# Reading an antibody interface on a bacterial DUF6894 protein

The surface this antibody covers spans a few strands, an exposed loop rich in acidic residues, and one side of a helix. It belongs to the target, a bacterial DUF6894 domain-containing protein, of which the sequence here may be a single domain.

Target sequence: MPIFFIHSRRGGEIVRDVEGQELPGLEAAQAAATATVRELLADEIKHAKGPTLEAMIIADENGKELMTVRAKDILPEPLK

The binder is an antibody Fv, with a heavy chain (HC) and a light chain (LC), each numbered sequentially as shown.

Starting sequences: VH: DVQLKQSGPGLVQPSQSLSITCTVSGFSLSTYNVHWVRQSPGKGLEWLGVILGSGRTKYNAAFISRLTISKDNSKSQVFFKMNSLQANDTGIYYCGRRHALRSFIYWGQGTSVTVSS VL: DIQMTQTTSSLSASLGDRVTISCRASQDIYKTVNWYQQKPDGTVKLLIYYTSILLSGVPSRFSGSGSGTDYSLTISNLEQEDIATYFCQQYETRPLTFGGGTKLEIK

Predicted starting complex, target first:
Amino acid sequence: MPIFFIHSRRGGEIVRDVEGQELPGLEAAQAAATATVRELLADEIKHAKGPTLEAMIIADENGKELMTVRAKDILPEPLK
Amino acid sequence: DVQLKQSGPGLVQPSQSLSITCTVSGFSLSTYNVHWVRQSPGKGLEWLGVILGSGRTKYNAAFISRLTISKDNSKSQVFFKMNSLQANDTGIYYCGRRHALRSFIYWGQGTSVTVSS
Amino acid sequence: DIQMTQTTSSLSASLGDRVTISCRASQDIYKTVNWYQQKPDGTVKLLIYYTSILLSGVPSRFSGSGSGTDYSLTISNLEQEDIATYFCQQYETRPLTFGGGTKLEIK
């Protein structure tokens, strides 16, 4: 199975995923990143602190960025 | 809610095997990795290994000769087996799930293991 | 393997104090450091990941900092519930490794 690295951007800084995650393809990596965005945003709404999650960046093992999942695109309509 | 519940014997004779079952709820083992860590009086906290969503395993080299981690996704169970226990293997053994991007967030309650001579 | 060293194994402080717990890595770990709290009952929880990011539900009196090989956890306005042992942990390379821990006690 290919390995994907799902980094996050917060306050302009990239928080690296150094472990990676074995997933069957990019669609599965996107689903995992989307689920993570939802979990983190729900938490941030409760605790309203500092710079919020901006995006998840899906990369391959060579560091090539394959897809960006923006937090803005996951939020409910009132927050867009 | 995410939970990891551990079972297994607390008392083990020298040279015997330790088996611990970590039963999880609130997440899929096909998606999330499960790690094993122990805490012993002599060596503190030690990472033992991980089983990935795919079922692949990675072990700490110091334990690779006697440690096997496996799982059953349909039963939501992770199995830890370590052979040839000695007195210095006495400690508390934990399973844990990492958050998608980071370190352990959800811990099992621990299994206290005593290796009596 | 990357060794994590917490030179202070035990620390005593008074309620309301500011306490700093240090951790040194044997090589650069690029801020890939977690901090854990272990309560006296054995319960372990993550407080901080990636050097300085607090987990949800962790009191804001906890903070982390550092870079390169030198990292620290700071507890401001120490409270009774902060009696615990604190561990740093690197996740730059496998095997994952932990500091020896710093036991915090209230005078």

All structures and changes in binding described here are predicted, not measured. Each trial makes one or more replacements in the parent sequence, the best design so far, and is compared with it.

## Trial 1

What happens with HC G53→S / L101→I, in CDR-H2 and CDR-H3?

Prediction: The modelled interaction gets stronger, and this design becomes the parent sequence.

HC G53 has no lasting contact, whereas serine hydrogen-bonds to the backbone of target E22. HC L101 rests against target I6; isoleucine instead brushes I6, S8, V15 and L40. The added hydrogen bond is a plausible cause, but the two replacements are not tested apart.

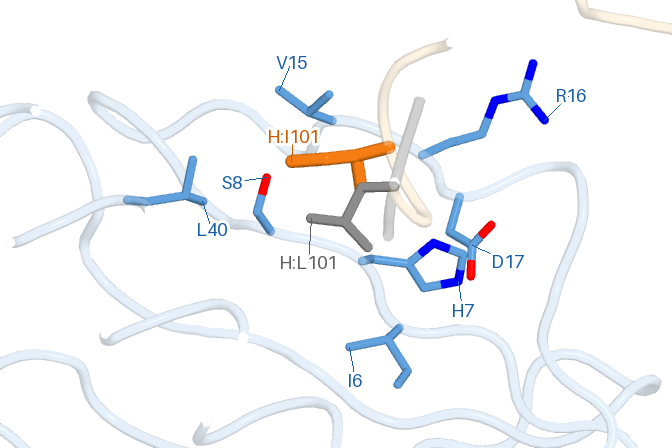
HC L101→I among target I6, S8, V15 and L40, with the old side chain gray, the new one orange and target residues blue. In every panel, a dashed line is a polar contact in that particular model; the text follows the consensus of the predictions, so the two can differ.

## Trial 2

How does the design respond to HC R56→L / R102→W with LC Y91→L?

Prediction: It is less likely to bind, by the model.

In CDR-H2, leucine cannot keep the salt bridge from HC R56 to target E22. In CDR-H3, position 102 trades target L40 for D17, and in CDR-L3, leucine only grazes target V18, where tyrosine sat snugly. A new backbone hydrogen bond between LC V58 and target K49 apparently does not compensate.

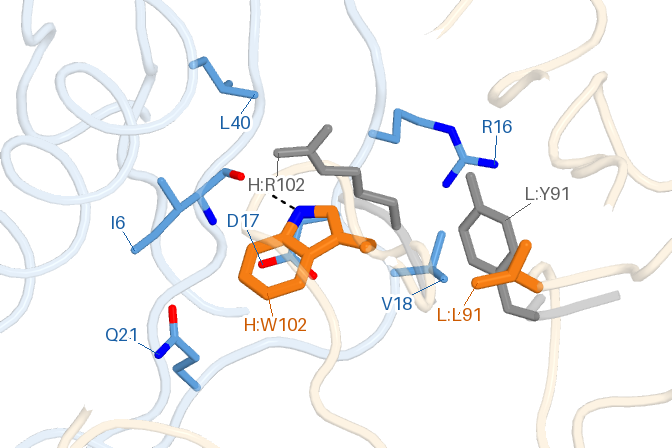
HC R102→W and LC Y91→L, with target D17, V18 and L40.

## Trial 3

What follows from HC R98→N with LC E92→Y, one in each chain's third CDR?

Prediction: The modelled interaction gets weaker.

HC R98 forms a salt bridge with target E19, and LC E92 with target R16. Neither neutral replacement can do so, and the hydrogen bond from HC H35 to target E19 also disappears. Lost charge pairing probably matters, though this trial cannot say at which site.

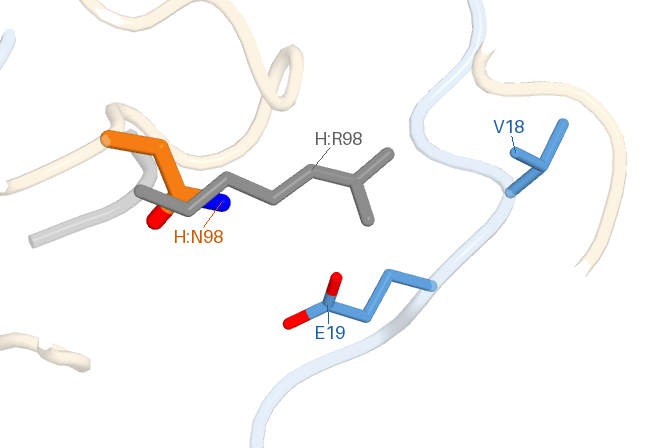
HC R98→N beside target V18 and E19.

## Trial 4

Where do HC Y32→G / S54→K and LC Y91→R take the design?

Prediction: Binding becomes less likely, by the model.

Glycine removes light contacts between CDR-H1 and the target helix. HC S54 hydrogen-bonds to target E22, but lysine hardly reaches it, despite the opposite charge. LC R91 gives up target V18 for a hydrogen bond to the R16 backbone. The whole antibody shifts, losing backbone bonds to target Q21 and E22 while gaining contacts elsewhere, so the cause is hard to localize.

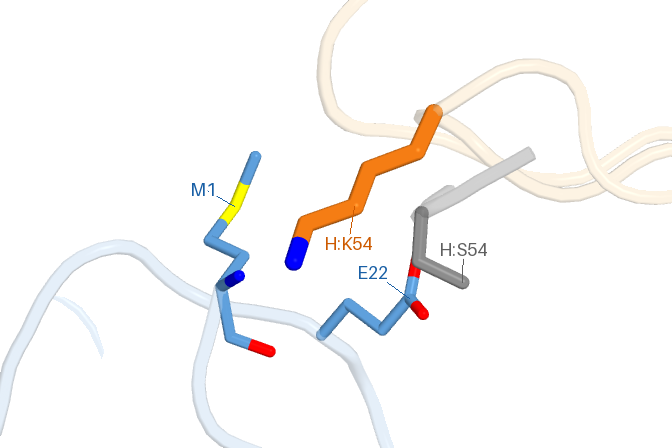
HC S54→K near target M1 and E22, with the old binder laid onto the new pose.

## Trial 5

What does HC L52→R do on its own in CDR-H2?

Prediction: It weakens the modelled interaction.

Leucine only skims target E22, while arginine lies against it and forms a salt bridge. However, HC R56 loses its close fit against that same glutamate. The arginines may be competing for one partner, so a new salt bridge need not be a net gain.

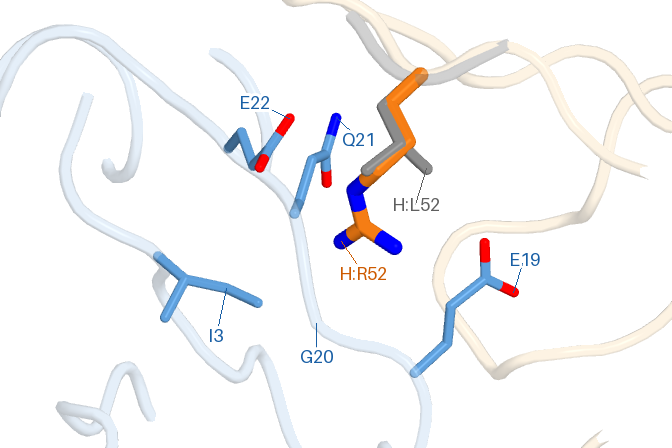
HC L52→R beside the target loop from E19 to E22.

## Trial 6

What comes of HC A100→W with LC Y50→T?

Prediction: This variant is less likely to bind, by the model.

In CDR-H3, alanine sits against target D17; tryptophan instead lies on target I6 and hydrogen-bonds to its backbone. In CDR-L2, threonine keeps the tyrosine's contact with target V15. The contacts alone do not explain the decline.

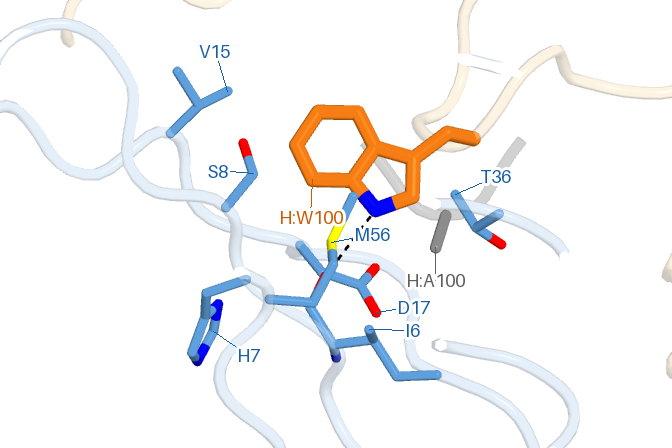
HC A100→W with target I6, V15 and D17.

## Trial 7

How does HC S30→T, an added methyl group in CDR-H1, fare?

Prediction: The modelled interaction is essentially unchanged, so the parent sequence stays.

Both side chains merely brush target L23, which suggests a peripheral position. Elsewhere, HC I101 settles against target M56 without evident benefit.

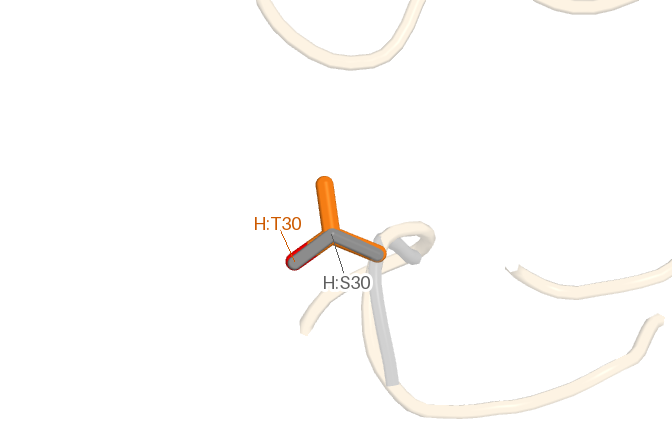
HC S30→T, with no target residue close enough to be drawn.

## Trial 8

What about HC H99→R with LC Y49→W / Y50→I?

Prediction: The modelled interaction gets far weaker.

In the parent sequence, HC H99 in CDR-H3 hydrogen-bonds to target T36, framework residue LC Y49 hydrogen-bonds to target R10, and LC Y50 covers target V15. The variant cannot be placed reliably on the target, so its contacts are unknown. Bulkier residues may disturb the fit, but none can be singled out.

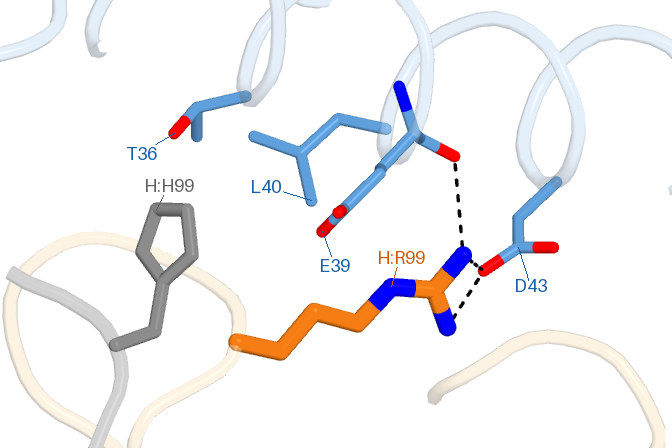
HC H99→R with target T36, E39, L40 and D43.

## Trial 9

What is the effect of HC S103→Y in CDR-H3?

Prediction: The design is about as likely to bind as before, by the model, and the replacement is not kept.

Neither serine nor tyrosine holds a contact with the target. An aromatic ring presumably adds little without a surface to cover.

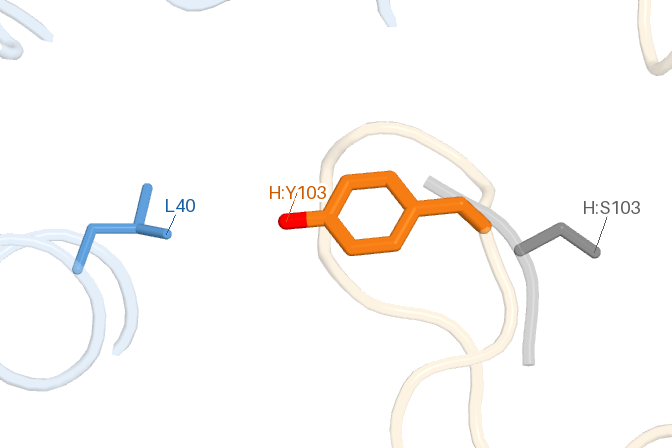
HC S103→Y near target L40.

## Trial 10

And HC H35→Y, at the end of CDR-H1?

Prediction: The modelled interaction weakens.

Histidine hydrogen-bonds to target E19, whereas tyrosine finds no stable partner. Farther away, LC S56 loses its contact with target D43. Tyrosine can also donate a hydrogen bond, but its greater length probably puts the donor in the wrong place.

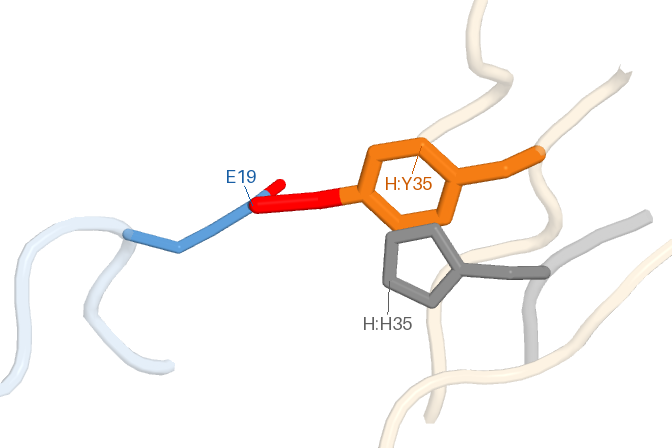
HC H35→Y near target E19.

## Trial 11

How do HC Y106→K and LC Y30→F / Y91→F play out?

Prediction: The modelled interaction holds about level, and the parent sequence is retained.

Lysine at the end of CDR-H3 drops a faint contact with target E39. The phenylalanines behave like the tyrosines they replace: LC F30 in CDR-L1 grazes target R16, and LC F91 lies against target V18. Their hydroxyl groups appear dispensable.

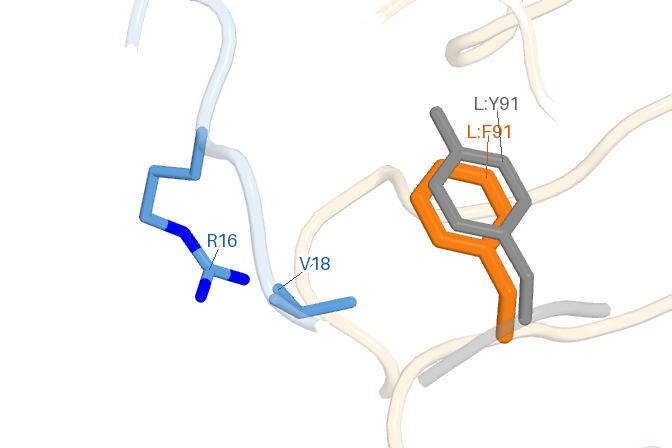
LC Y91→F beside target R16 and V18.

## Trial 12

What results from HC L52→R / I105→D with LC Y91→W?

Prediction: The modelled interaction gets far stronger, making this the new parent sequence.

The larger ring of LC W91 lies on target V15 rather than V18. HC R52 now only skims target E22, and position 105 in CDR-H3 has no lasting contact before or after. Around them, HC N33 gains a hydrogen bond to the target G20 backbone, HC H99 bonds to target E39, and HC I101 closes onto target L40. The salt bridge from LC E92 to target R16 is lost, as is the contact of LC S56 with target D43.

Since HC L52→R alone was unfavorable, the gain probably comes from the other replacements or from the combination.

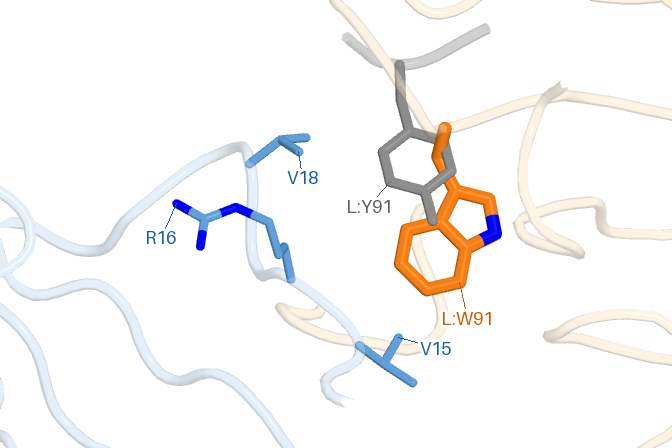
LC Y91→W with target V15, R16 and V18.

## Trial 13

What does LC T32→Y bring to CDR-L1?

Prediction: The design is more likely to bind, by the model, and takes over as the parent sequence.

Threonine makes no lasting contact. Tyrosine lies across target V15 and R16 and hydrogen-bonds to the R16 backbone, while neighboring LC K31 gains a salt bridge to target E13. A long ring with a polar tip seems well suited to this edge of the strand, enough to outweigh HC D105 coming near the like-charged target E39.

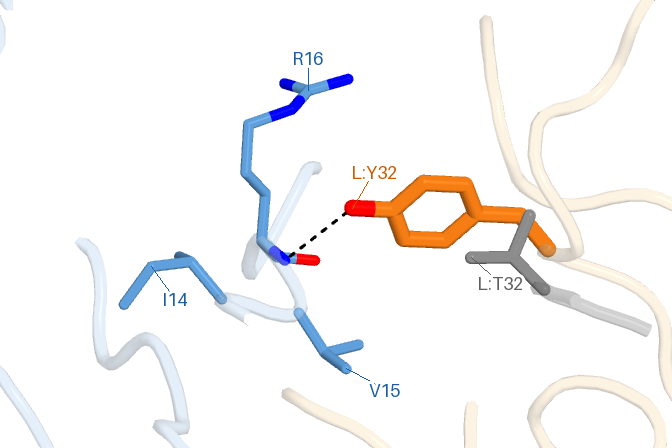
LC T32→Y beside target I14, V15 and R16.

## Trial 14

What happens when HC R102→N is made alone in CDR-H3?

Prediction: Binding becomes far less likely, by the model.

In this parent sequence, arginine lies along target E39, hydrogen-bonds to its backbone and forms a salt bridge with target D43. Asparagine leaves the helix and bonds to the backbone of target R16 and V18. HC A100 loses target D17, and HC I101 loses target H7 and S8. The long, positive side chain appears to anchor the whole loop, and new contacts elsewhere do not make up for it.

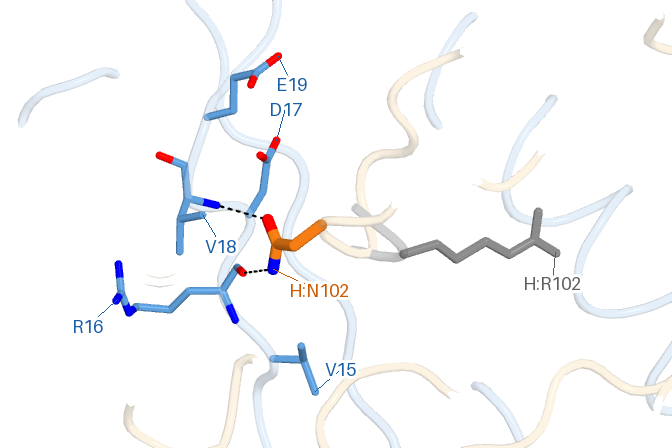
HC R102→N with target V15 through E19, the old binder laid onto the new pose.

## Trial 15

How does HC S30→F, a large hydrophobic replacement in CDR-H1, compare?

Prediction: There is no clear change in the modelled interaction, and serine stays.

Either residue only brushes target E22 and L23, although HC R102 loosens against target E39. As with threonine, this position seems too peripheral to matter.

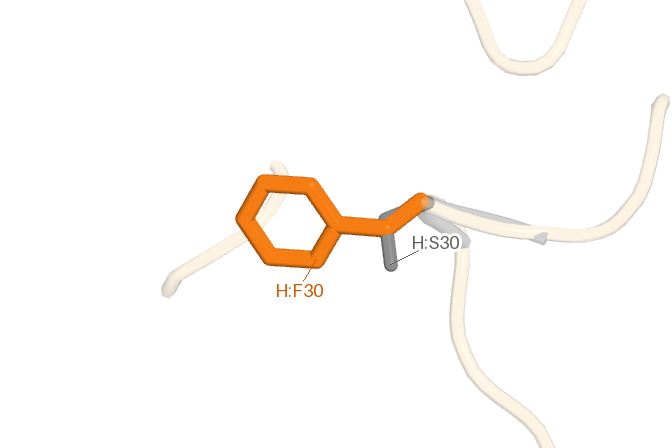
HC S30→F, with no target residue near enough to appear.

## Trial 16

What follows from LC E92→G in CDR-L3?

Prediction: The likelihood of binding stays about the same, by the model, so the parent sequence stands.

The salt bridge to target R16, present again in this parent sequence, disappears, while LC R94 gains a hydrogen bond to the target V18 backbone. The bridge may be cheap to lose, which hints that HC R98→N was the costlier change in trial 3.

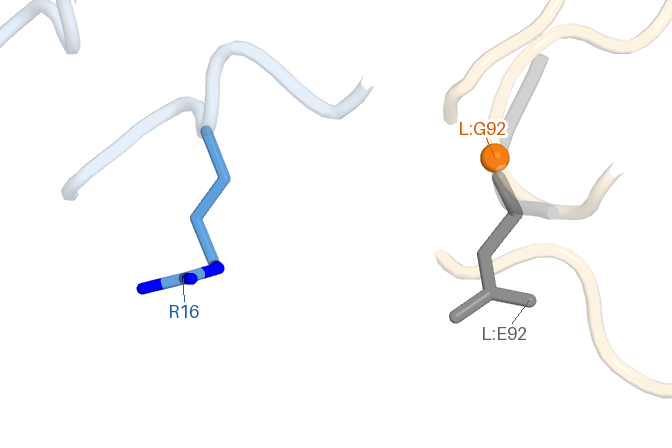
LC E92→G beside target R16.

## Trial 17

What do HC N33→S and LC R94→L do together?

Prediction: They make the modelled interaction weaker.

In CDR-H1, serine keeps the hydrogen bond to target E19 but loses the one to the G20 backbone. In CDR-L3, leucine cannot reproduce the arginine's bond to the target E19 backbone. LC Y32 also slides from target V15 to V18. A looser hold on the loop's backbone is a likely cause, with neither replacement isolated.

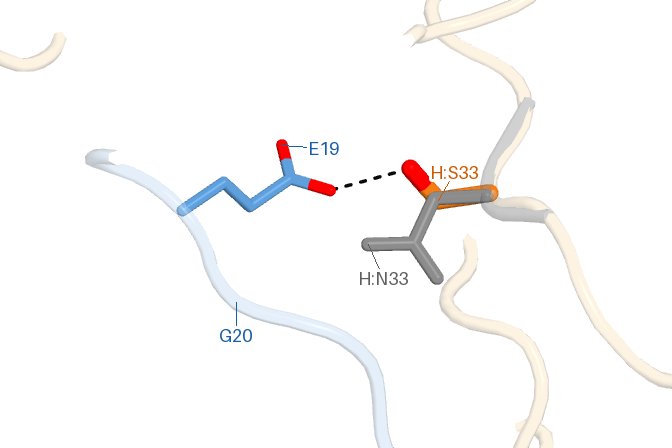
HC N33→S with target E19 and G20.

## Trial 18

What does LC L54→S change in CDR-L2?

Prediction: The modelled interaction remains much as it was, and leucine is retained.

Leucine rests against target H47, while serine only grazes D43 and H47, and the backbone bond from LC L55 to target H47 goes. The unfavorable approach of HC D105 to target E39 also disappears. These effects may cancel, or this end of the helix may contribute little.

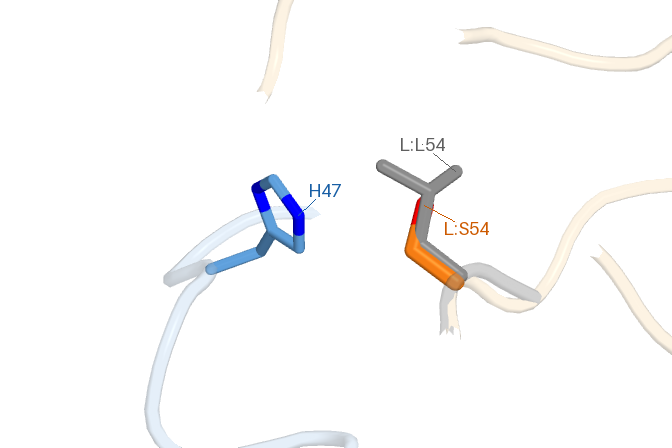
LC L54→S near target H47.

## What this target wants from a binder

The best design comes from trial 13 and carries HC L52→R / G53→S / L101→I / I105→D and LC T32→Y / Y91→W. Its modelled interaction is far stronger than that of the starting design, and its interface is predicted with confidence.

Final sequences: VH: DVQLKQSGPGLVQPSQSLSITCTVSGFSLSTYNVHWVRQSPGKGLEWLGVIRSSGRTKYNAAFISRLTISKDNSKSQVFFKMNSLQANDTGIYYCGRRHAIRSFDYWGQGTSVTVSS VL: DIQMTQTTSSLSASLGDRVTISCRASQDIYKYVNWYQQKPDGTVKLLIYYTSILLSGVPSRFSGSGSGTDYSLTISNLEQEDIATYFCQQWETRPLTFGGGTKLEIK

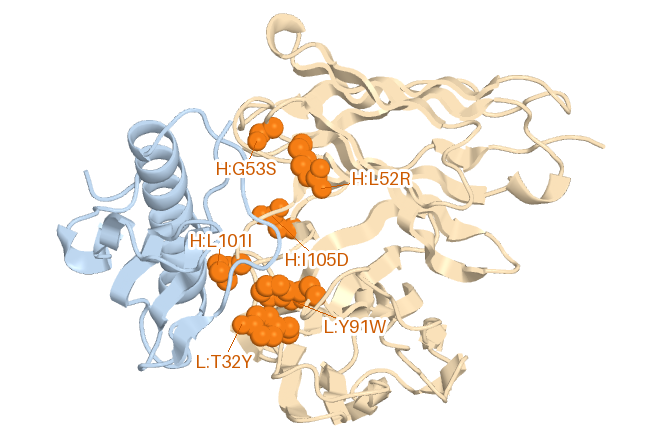
The final complex, with the target pale blue, the binder pale orange and side chains that differ from the start as orange spheres.

On the target's acidic loop, the predictions favor well-placed hydrogen-bond donors and positive charges. HC N33, H35 and R98 surround target E19, while HC S53, S54 and R56 hold target E22. On the helix, they favor a long, positive side chain at HC 102 reaching target E39 and D43, the clearest requirement shown by a single replacement.

Between strands and helix, hydrophobic HC I101 fits against target V15, L40 and M56. Along target V15 and R16, the predictions favor aromatic LC residues: tyrosine at 32 and, with less direct evidence, a ring at 91 and tyrosine at 50.

They disfavor shortening HC R102, lengthening HC H35, removing donors that hold the loop, and adding a positive charge beside target E22 with no other change. HC S30, HC S103, LC L54 and LC E92 tolerate the single replacements tried but gain nothing from them. Extra bulk or charge appears useful only where it reaches a partner without displacing an existing contact.